Q: The target is an SMI1/KNR4 family protein from Bacteroidota, possibly just one domain, and the binder is a 78-residue minibinder.

Target sequence: MMWFDKFEFFDKQPGLTEPIPEDLFTKPYSETELETLNKIRNLYPEGMAPDIIEIPKEIKIPEEYVELLRYCNGGGILNGDREFGYFSMTDIREMYIAYGFPFWAPEFLPIALNGGGKFYVYDFRKEQTPSILVVSSGNIGYDDDCWGFLGNTLEEVLNNTNNIEDVLD

Starting binder: MDLLEEIMKMKKEFHKMKSSGDLSLEDLEEFLKDFEEIIDEIKKDDDFKDFSEKDFKMMVSFYIYIINIRDEFKRRNR

Co-folded model of the target and the binder:
């Protein structure tokens, strides 16, 4: 009996059969990844661009999400108005980089979108099991107005039926 | 300061169109072009001194959001 058995899936995909690479988040940024990050920096005026922060050592895929990926490697869960369009194993690092988390919230690991530009993220800022927050893709950061608390497990979060946008201002 | 208000209006319009399913690839490219012109204007006129670091983060992160939406749109429709 898995925590997600009670939820309704859409966009079903085959489950992940390969092991998750141990270095998925510890390997250095590739040349292509650095090119993406530098394109973001180049949007800033000279001298104002934020530093590229290395992926923190605490970042990892939590076991509850590993279980989900092994069942369905990326896809969607919908409960009422709460949409959870979650990333495949290989897309997580790409989304983290492409949306600029290495600049603005390196300890937030995005794992899903609500279909409207709001991320579900794991918050790795503390030395305990990460909480799950909502973060706007257009206002990624640690300031109090950048995020909202959703819950401590995916099951807890997905038992609610409202759009996660309602948690943010 | 007028440029910041223009960006906020663009954000509102974008979200309205996205939520109603009215965004086309042409709309996305137009948003990107308009946003790039605003960024370029700010950088050229030294107006960025009037913008907070938070305002710049918001502008850049929103522009990147539109880029990623446009790129996803292309992948799904190709």
């Amino acid at each position: 009996m898995m925590w997600f058995d009670k939820f309704e899936f859409f966009d079903k995909q085959p489950g992940l059969t390969e092991p998750i690479p141990e270095d998925l988040f510890t390997k250095p940024y590739s040349e292509t990844e650095l090119e993406t990050l530098n394109k973001i920096r180049n949007l800033y005026p000279e001298g104002m661009a934020p530093d590229i922060i290395e992926i923190p050592k605490e970042i990892k895929i939590p076991e509850e999400y590993v279980e989900l990926l092994r069942y369905c490697n990326g896809g969607g869960i919908l409960n009422g108005d709460r949409e959870f369009g979650y990333f495949s194993m290989t897309d997580i690092r790409e989304m983290y980089i492409a949306y600029g988390f290495p600049f603005w919230a390196p300890e937030f690991l995005p794992i899903a979108l609500n279909g409207g530009g709001k991320f579900y993220v794991y918050d790795f800022r503390k030395e305990q099991t990460p909480s799950i927050l909502v973060v706007s893709s257009g206002n990624i950061g640690y300031d109090d107005d950048c995020w909202g608390f959703l819950g401590n497990t995916l099951e807890e979060v997905l038992n609610n039926t409202n759009n996660i946008e309602d948690v943010l201002d | 300061m007028d440029l910041l208000e223009e960006i906020m209006k663009m954000k509102k319009e974008f979200h309205k169109m996205k939520s109603s399913g009215d965004l086309s690839l042409e709309d996305l490219e137009e948003f990107l072009k308009d946003f790039e012109e605003i960024i370029d204007e700010i950088k050229k006129d030294d107006d960025f001194k009037d913008f907070s670091e938070k305002d710049f983060k918001m502008m850049v992160s929103f522009y990147i959001y539109i880029i990623n939406i446009r790129d996803e749109f292309k992948r799904r429709n190709r």

What is the site like?

A: The target offers a hydrophobic patch, including Ile40, Leu43, Tyr44, Pro45, Met48, Tyr99 and Trp104, alongside glycine-rich loops at 115–117 and 137–141 and the acidic Asp143 and Asp145. The binder meets it mainly with its third helix, which includes residues 54–68. All structures and effects here come from computation, not experiment.

Q: How does the binder variant Phe48Leu/Val60Ser/Phe62Tyr compare with its parent, the best design so far?

A: It is predicted to bind more weakly. Leu48 loses the hold phenylalanine had on the target's Pro45 and Met48, and Ser60, in the third helix, no longer reaches the target's Leu43. Tyr62 lies closer against the target's Gly138, but the loss of hydrophobic cover probably matters more.

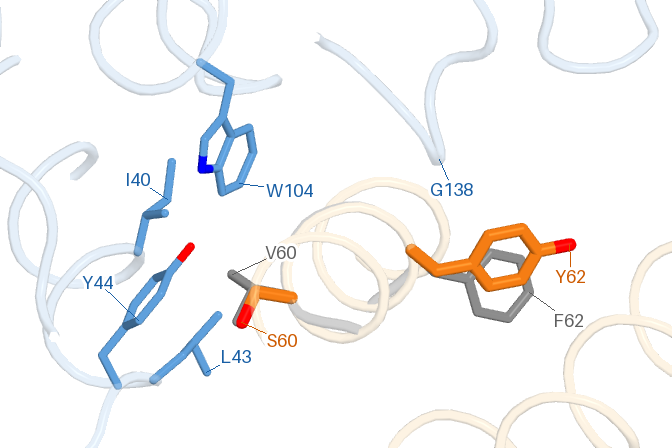
Val60Ser and Phe62Tyr, with old side chains gray, new ones orange and target residues, including Leu43, Tyr44, Trp104 and Gly138, blue. Each close-up shows one of several predicted models, with close polar atoms joined by dashes; the text follows the consensus of the predictions, so the two can differ.

Q: What about Lys57Thr/Tyr65His?

A: This ranks worse. Lys57 lies along the target's Trp104 and Ile140 and hydrogen-bonds to the Ile140 backbone. The shorter threonine keeps Trp104 but trades Ile140 for a bond to the target's Tyr44. His65 bonds to the target's Ser137 and leaves Tyr99. The new bonds apparently do not repay the lost contacts.

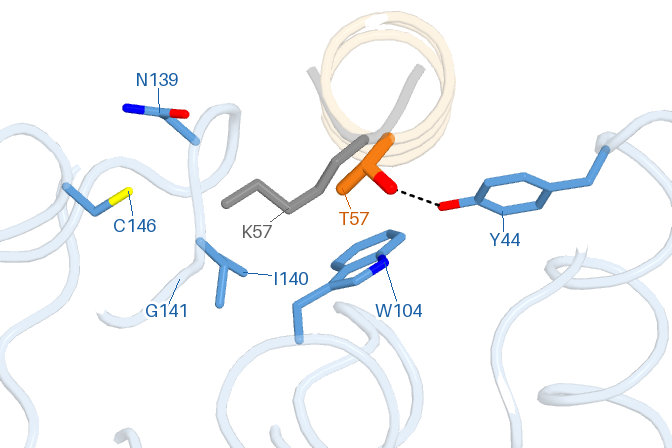
Lys57Thr beside the target's Tyr44, Trp104 and Ile140.

Q: And Lys18Arg/Lys54Asp/Asn68Asp?

A: It is predicted to be neutral, though the binder shifts. Asp54 loses lysine's salt bridge to the target's Asp145. In the first helix, Arg18 bonds to the target's backbone at Gly116 instead of Gly115, while Asp68 exchanges the target's Ala98 backbone for Ser137. Gains and losses may cancel, and the parent stays.

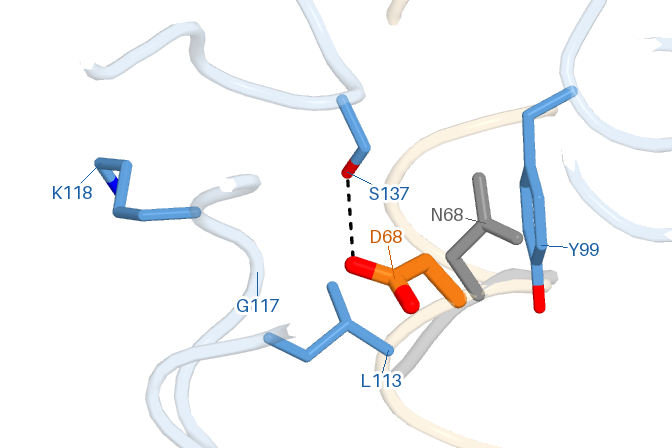
Asn68Asp near the target's Tyr99 and Ser137, with the old binder laid onto the new pose.

Q: What does Ser61Phe/Ile64Val do?

A: The pair is predicted to be deleterious. Phe61 spreads over the target's 138–140 loop but cannot make serine's hydrogen bond to the Gly138 backbone. Val64 keeps the target's Ile40 and swaps Trp104 for Tyr99. A small polar residue may suit position 61, although the mutations are not separated here.

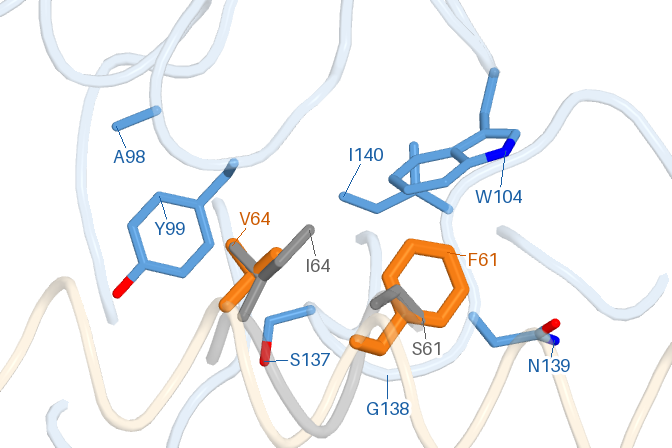
Ser61Phe and Ile64Val among the target's Tyr99, Trp104 and residues 137–140.

Q: How does Lys18Thr/Ile39Gly/Asn68Phe fare?

A: Weaker binding is predicted. Thr18 and Phe68 give up hydrogen bonds to the target's backbone at Gly115 and Ala98, respectively, though the ring gains the target's Met95. Ile39 only grazes the target, but replacing it with flexible glycine could destabilize the binder's second helix.

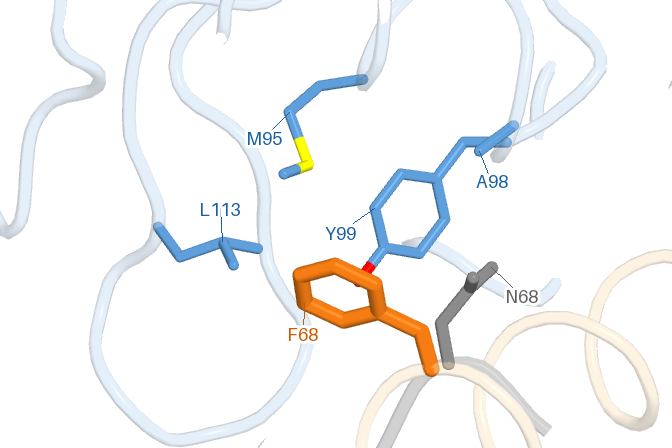
Asn68Phe near the target's Met95, Ala98 and Tyr99.

Q: And Lys57Met/Phe62Tyr/Tyr65Ser?

A: It ranks far worse. Met57 still touches the target's Trp104 but has no amine to bond with the Ile140 backbone. Ser65 loses the target's Gly117, and although Tyr62 rests against Gly138, the binder's Ser61 and Lys18 lose their bonds to the target's backbone. A looser grip on both loops is a plausible cause.

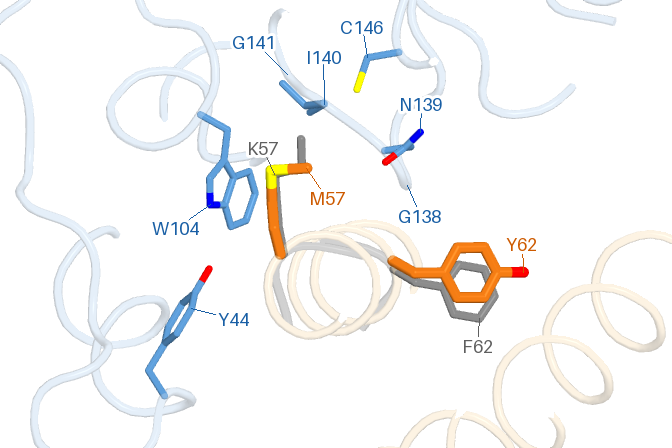
Lys57Met and Phe62Tyr near the target's Trp104, Gly138 and Ile140.

Q: What happens with Lys54His/Phe56Val?

A: Predicted binding hardly changes, so the parent is kept. His54 loses the salt bridge to the target's Asp145, and Val56 keeps the target's Tyr44 and Met48 but not Pro45. Neither that bridge nor a ring at 56 seems essential.

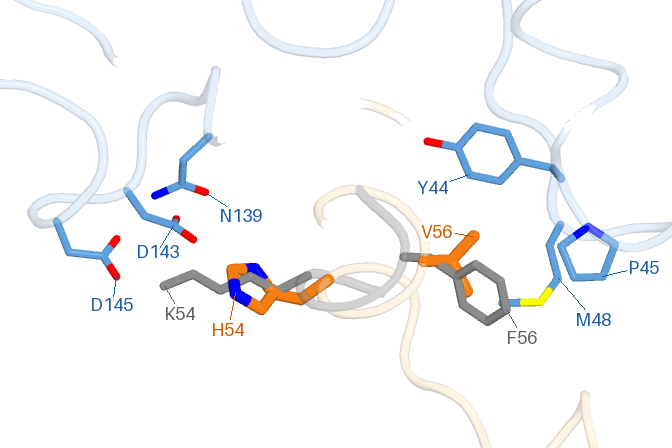
Phe56Val and Lys54His with the target's Tyr44, Pro45, Met48 and Asp145.

Q: What about Lys57Arg/Met58Phe/Ile64Val?

A: This variant is predicted to bind more tightly and becomes the parent. Arg57 retains the target's Trp104 and the Ile140 backbone bond, adding contact with Gly141 and a salt bridge to Asp143. Its long, branched, charged tip suits a spot offering both backbone and an acid. Phe58 rests on the target's Asn139, where methionine only brushed Gly138, and Val64 again exchanges Trp104 for Tyr99. No mutation can take sole credit.

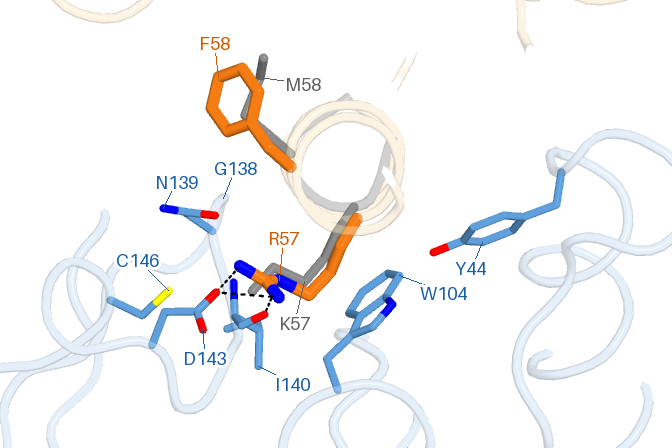
Lys57Arg and Met58Phe with the target's Trp104, Asn139, Ile140 and Asp143.

Q: From there, what does Val60Glu/Ser61Ile/Val64Phe do?

A: It is predicted to be strongly deleterious, and no reliable bound arrangement emerges. In the parent, Val60 and Val64 fit against the target's hydrophobic patch, and Ser61 bonds to the target's backbone at Asn139 and Ile140. Burying a charge and adding bulk could disrupt this core, but that is only an inference.

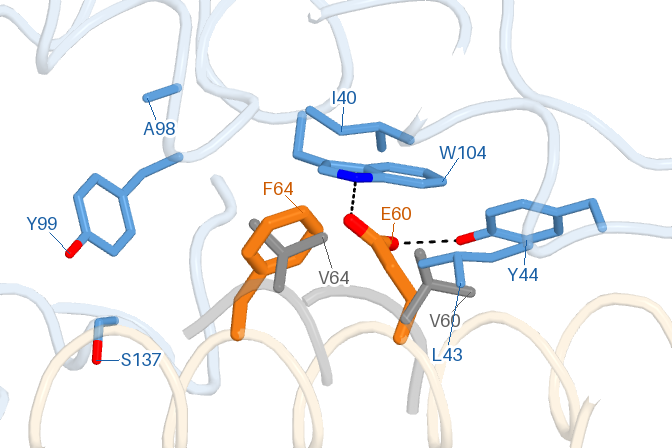
Val60Glu and Val64Phe with the target's Ile40, Leu43, Tyr44, Tyr99 and Trp104.

Q: And Lys43Ala/Tyr65Trp/Asn68His?

A: The variant ranks worse. In the second helix, Ala43 keeps only the target's Pro45, losing Leu43, Tyr44 and a bond to the Asn42 backbone. Trp65 and His68 preserve their predecessors' contacts, while the binder's Val64 leaves the target's Tyr99. Which change is responsible is unclear.

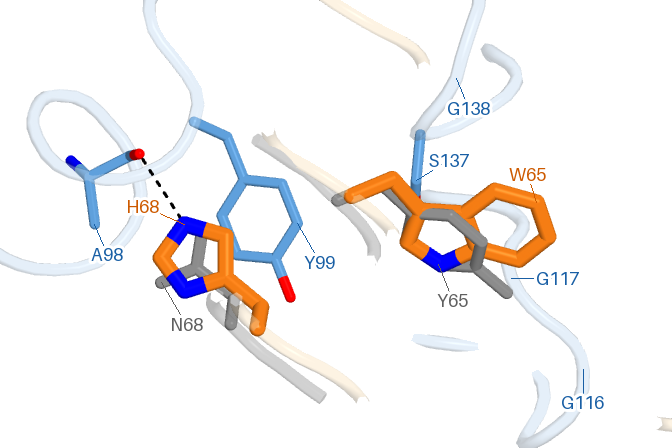
Tyr65Trp and Asn68His near the target's Ala98, Tyr99, Gly117 and Ser137.

Q: How about Lys54Arg/Phe62Gln/Tyr63Leu?

A: It is predicted to bind more weakly. Arg54 bridges to the target's Asp143 as well as Asp145, and Leu63 still meets the target's Leu43. However, Gln62 loses the main-chain hydrogen bond that Phe62 makes with the target's Gly138. Extra charge pairing does not appear to compensate for a poorer fit along that loop.

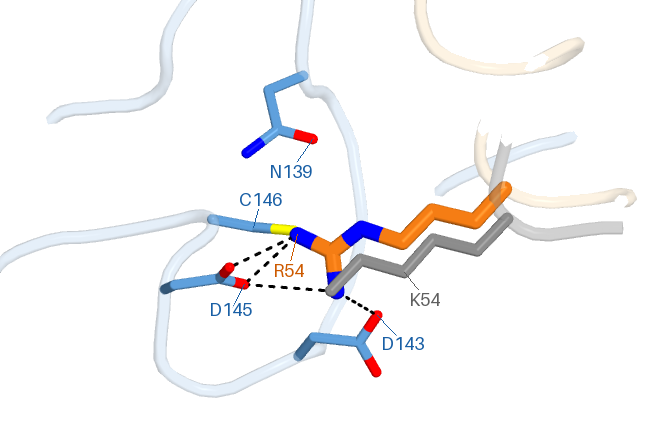
Lys54Arg beside the target's Asp143 and Asp145.

Q: What comes of Lys18Ser/Phe58Tyr/Val60Met?

A: It ranks level with the parent, which stays. Tyr58 keeps the target's Asn139, and Met60 keeps Leu43, Tyr44 and Trp104, suggesting room for a longer hydrophobic chain. Lys18 only skims the target in this parent, so serine has little to lose.

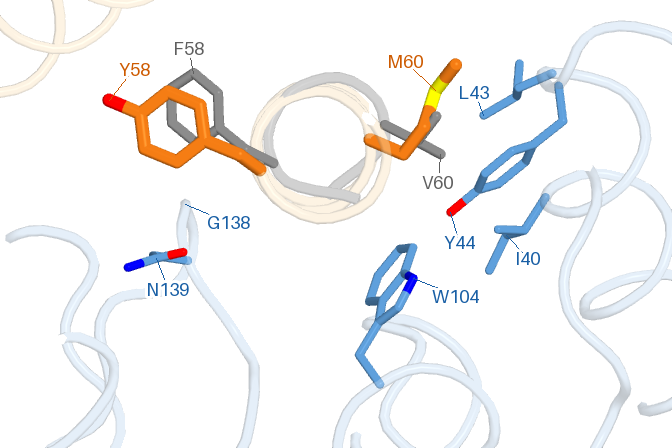
Val60Met and Phe58Tyr with the target's Leu43, Tyr44, Trp104 and Asn139.

Q: And Phe48Trp/Phe58Leu/Val60Ile?

A: These are predicted to be neutral and are not carried forward. Each keeps its target partners: Pro45 and Met48 for Trp48, Asn139 for Leu58, and Leu43, Tyr44 and Trp104 for Ile60. Hydrophobic character seems to matter more here than exact shape.

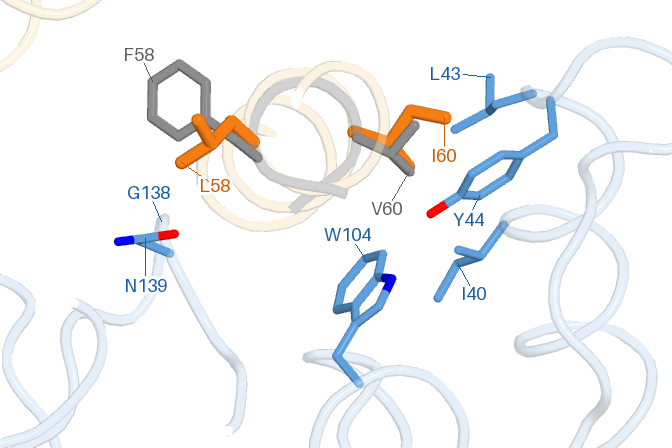
Val60Ile and Phe58Leu with the target's Leu43, Tyr44, Trp104 and Asn139.

Q: What does Lys54Glu/Ser61Pro do?

A: The prediction is weaker binding. Glu54 loses the target's Asp143 and Asp145, and the binder's Arg57 loses its salt bridge too. Pro61 cannot bond to the target's backbone at Asn139 and Ile140 and may distort the helix. Since an acid at 54 appeared in a neutral variant earlier, proline is the likelier cause.

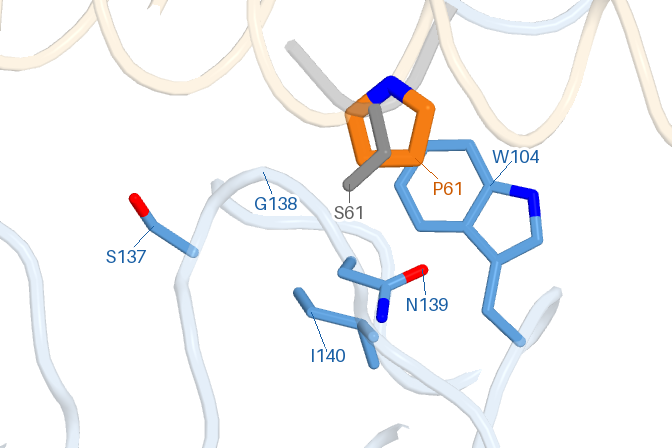
Ser61Pro between the target's Trp104 and residues 137–140.

Q: What about Asp47Leu/Tyr65Trp?

A: The pair is predicted to be beneficial and makes a new parent. Trp65 keeps the target's Gly117, Ser137 and Gly138 and also reaches Tyr99; a broad ring can lie close against glycines. Loop position 47 makes no lasting contact before or after. The binder's Lys11 and His15 gain bonds to the target's Ser136 and Glu165, respectively, while its Lys43 loses most of its contacts. Trp65 also featured in a variant that ranked worse, so any benefit may depend on its companions.

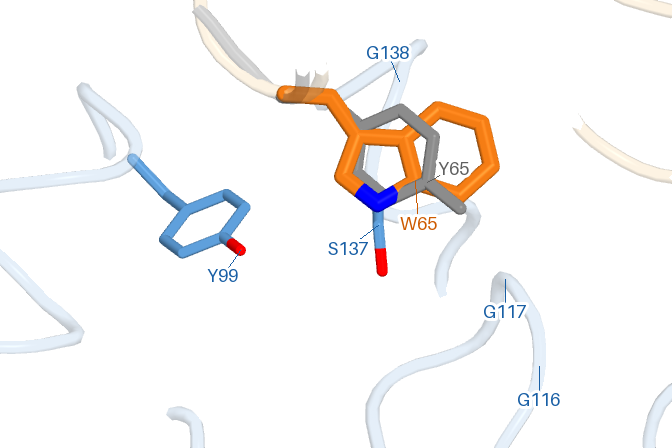
Tyr65Trp with the target's Tyr99, Gly117, Ser137 and Gly138.

Q: And Lys11His/His15Ser/Phe56Leu?

A: It ranks better and is carried forward. In the first helix, His11 bonds to the target's Gly138 backbone, replacing lysine's bond to Ser136, and Ser15 gives up the bond to the target's Glu165. Leu56 keeps the target's Met48 but loses Tyr44 and Pro45, and the binder's Lys18 shifts its bond from Gly115 to Gly116. These contacts do not readily explain the gain.

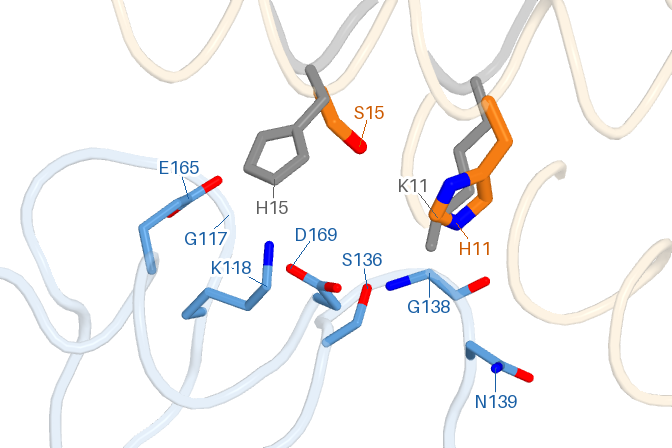
Lys11His and His15Ser near the target's Ser136, Gly138 and Glu165.

Q: Which design is best overall?

A: That last variant, which is predicted to bind far more tightly than the start, with a confidently modelled interface. It carries Lys11His/His15Ser/Asp47Leu/Phe56Leu/Lys57Arg/Met58Phe/Ile64Val/Tyr65Trp.

Final binder: MDLLEEIMKMHKEFSKMKSSGDLSLEDLEEFLKDFEEIIDEIKKDDLFKDFSEKDLRFMVSFYVWIINIRDEFKRRNR

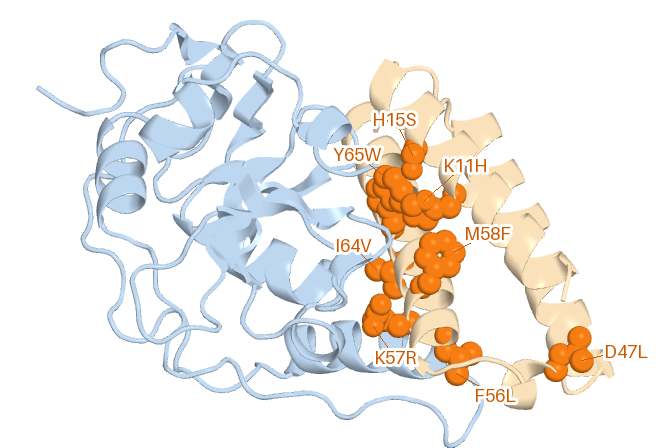
The final complex, with the target pale blue, the binder pale orange and side chains that differ from the start as orange spheres.

Q: What does this target want from a binder?

A: The predictions favor a helix with hydrophobic residues at 60 and 64 against the target's Ile40, Leu43, Tyr44, Tyr99 and Trp104. Valine serves at both, and methionine or isoleucine is tolerated at 60. Along the target's loops, they favor arginine at 57 reaching backbone and Asp143, a small hydrogen-bonding serine at 61, phenylalanine at 62 and a large aromatic at 65. Asn68 adds a bond to the target's Ala98 backbone. Binder positions 48, 56 and 58 accept several hydrophobic side chains, and the salt bridge from 54 looks dispensable.

Because mutations come in groups, the warnings are tentative. The predictions disfavor polar or charged residues at 60, bulk or proline at 61, uncharged replacements at 57 and smaller side chains at 65.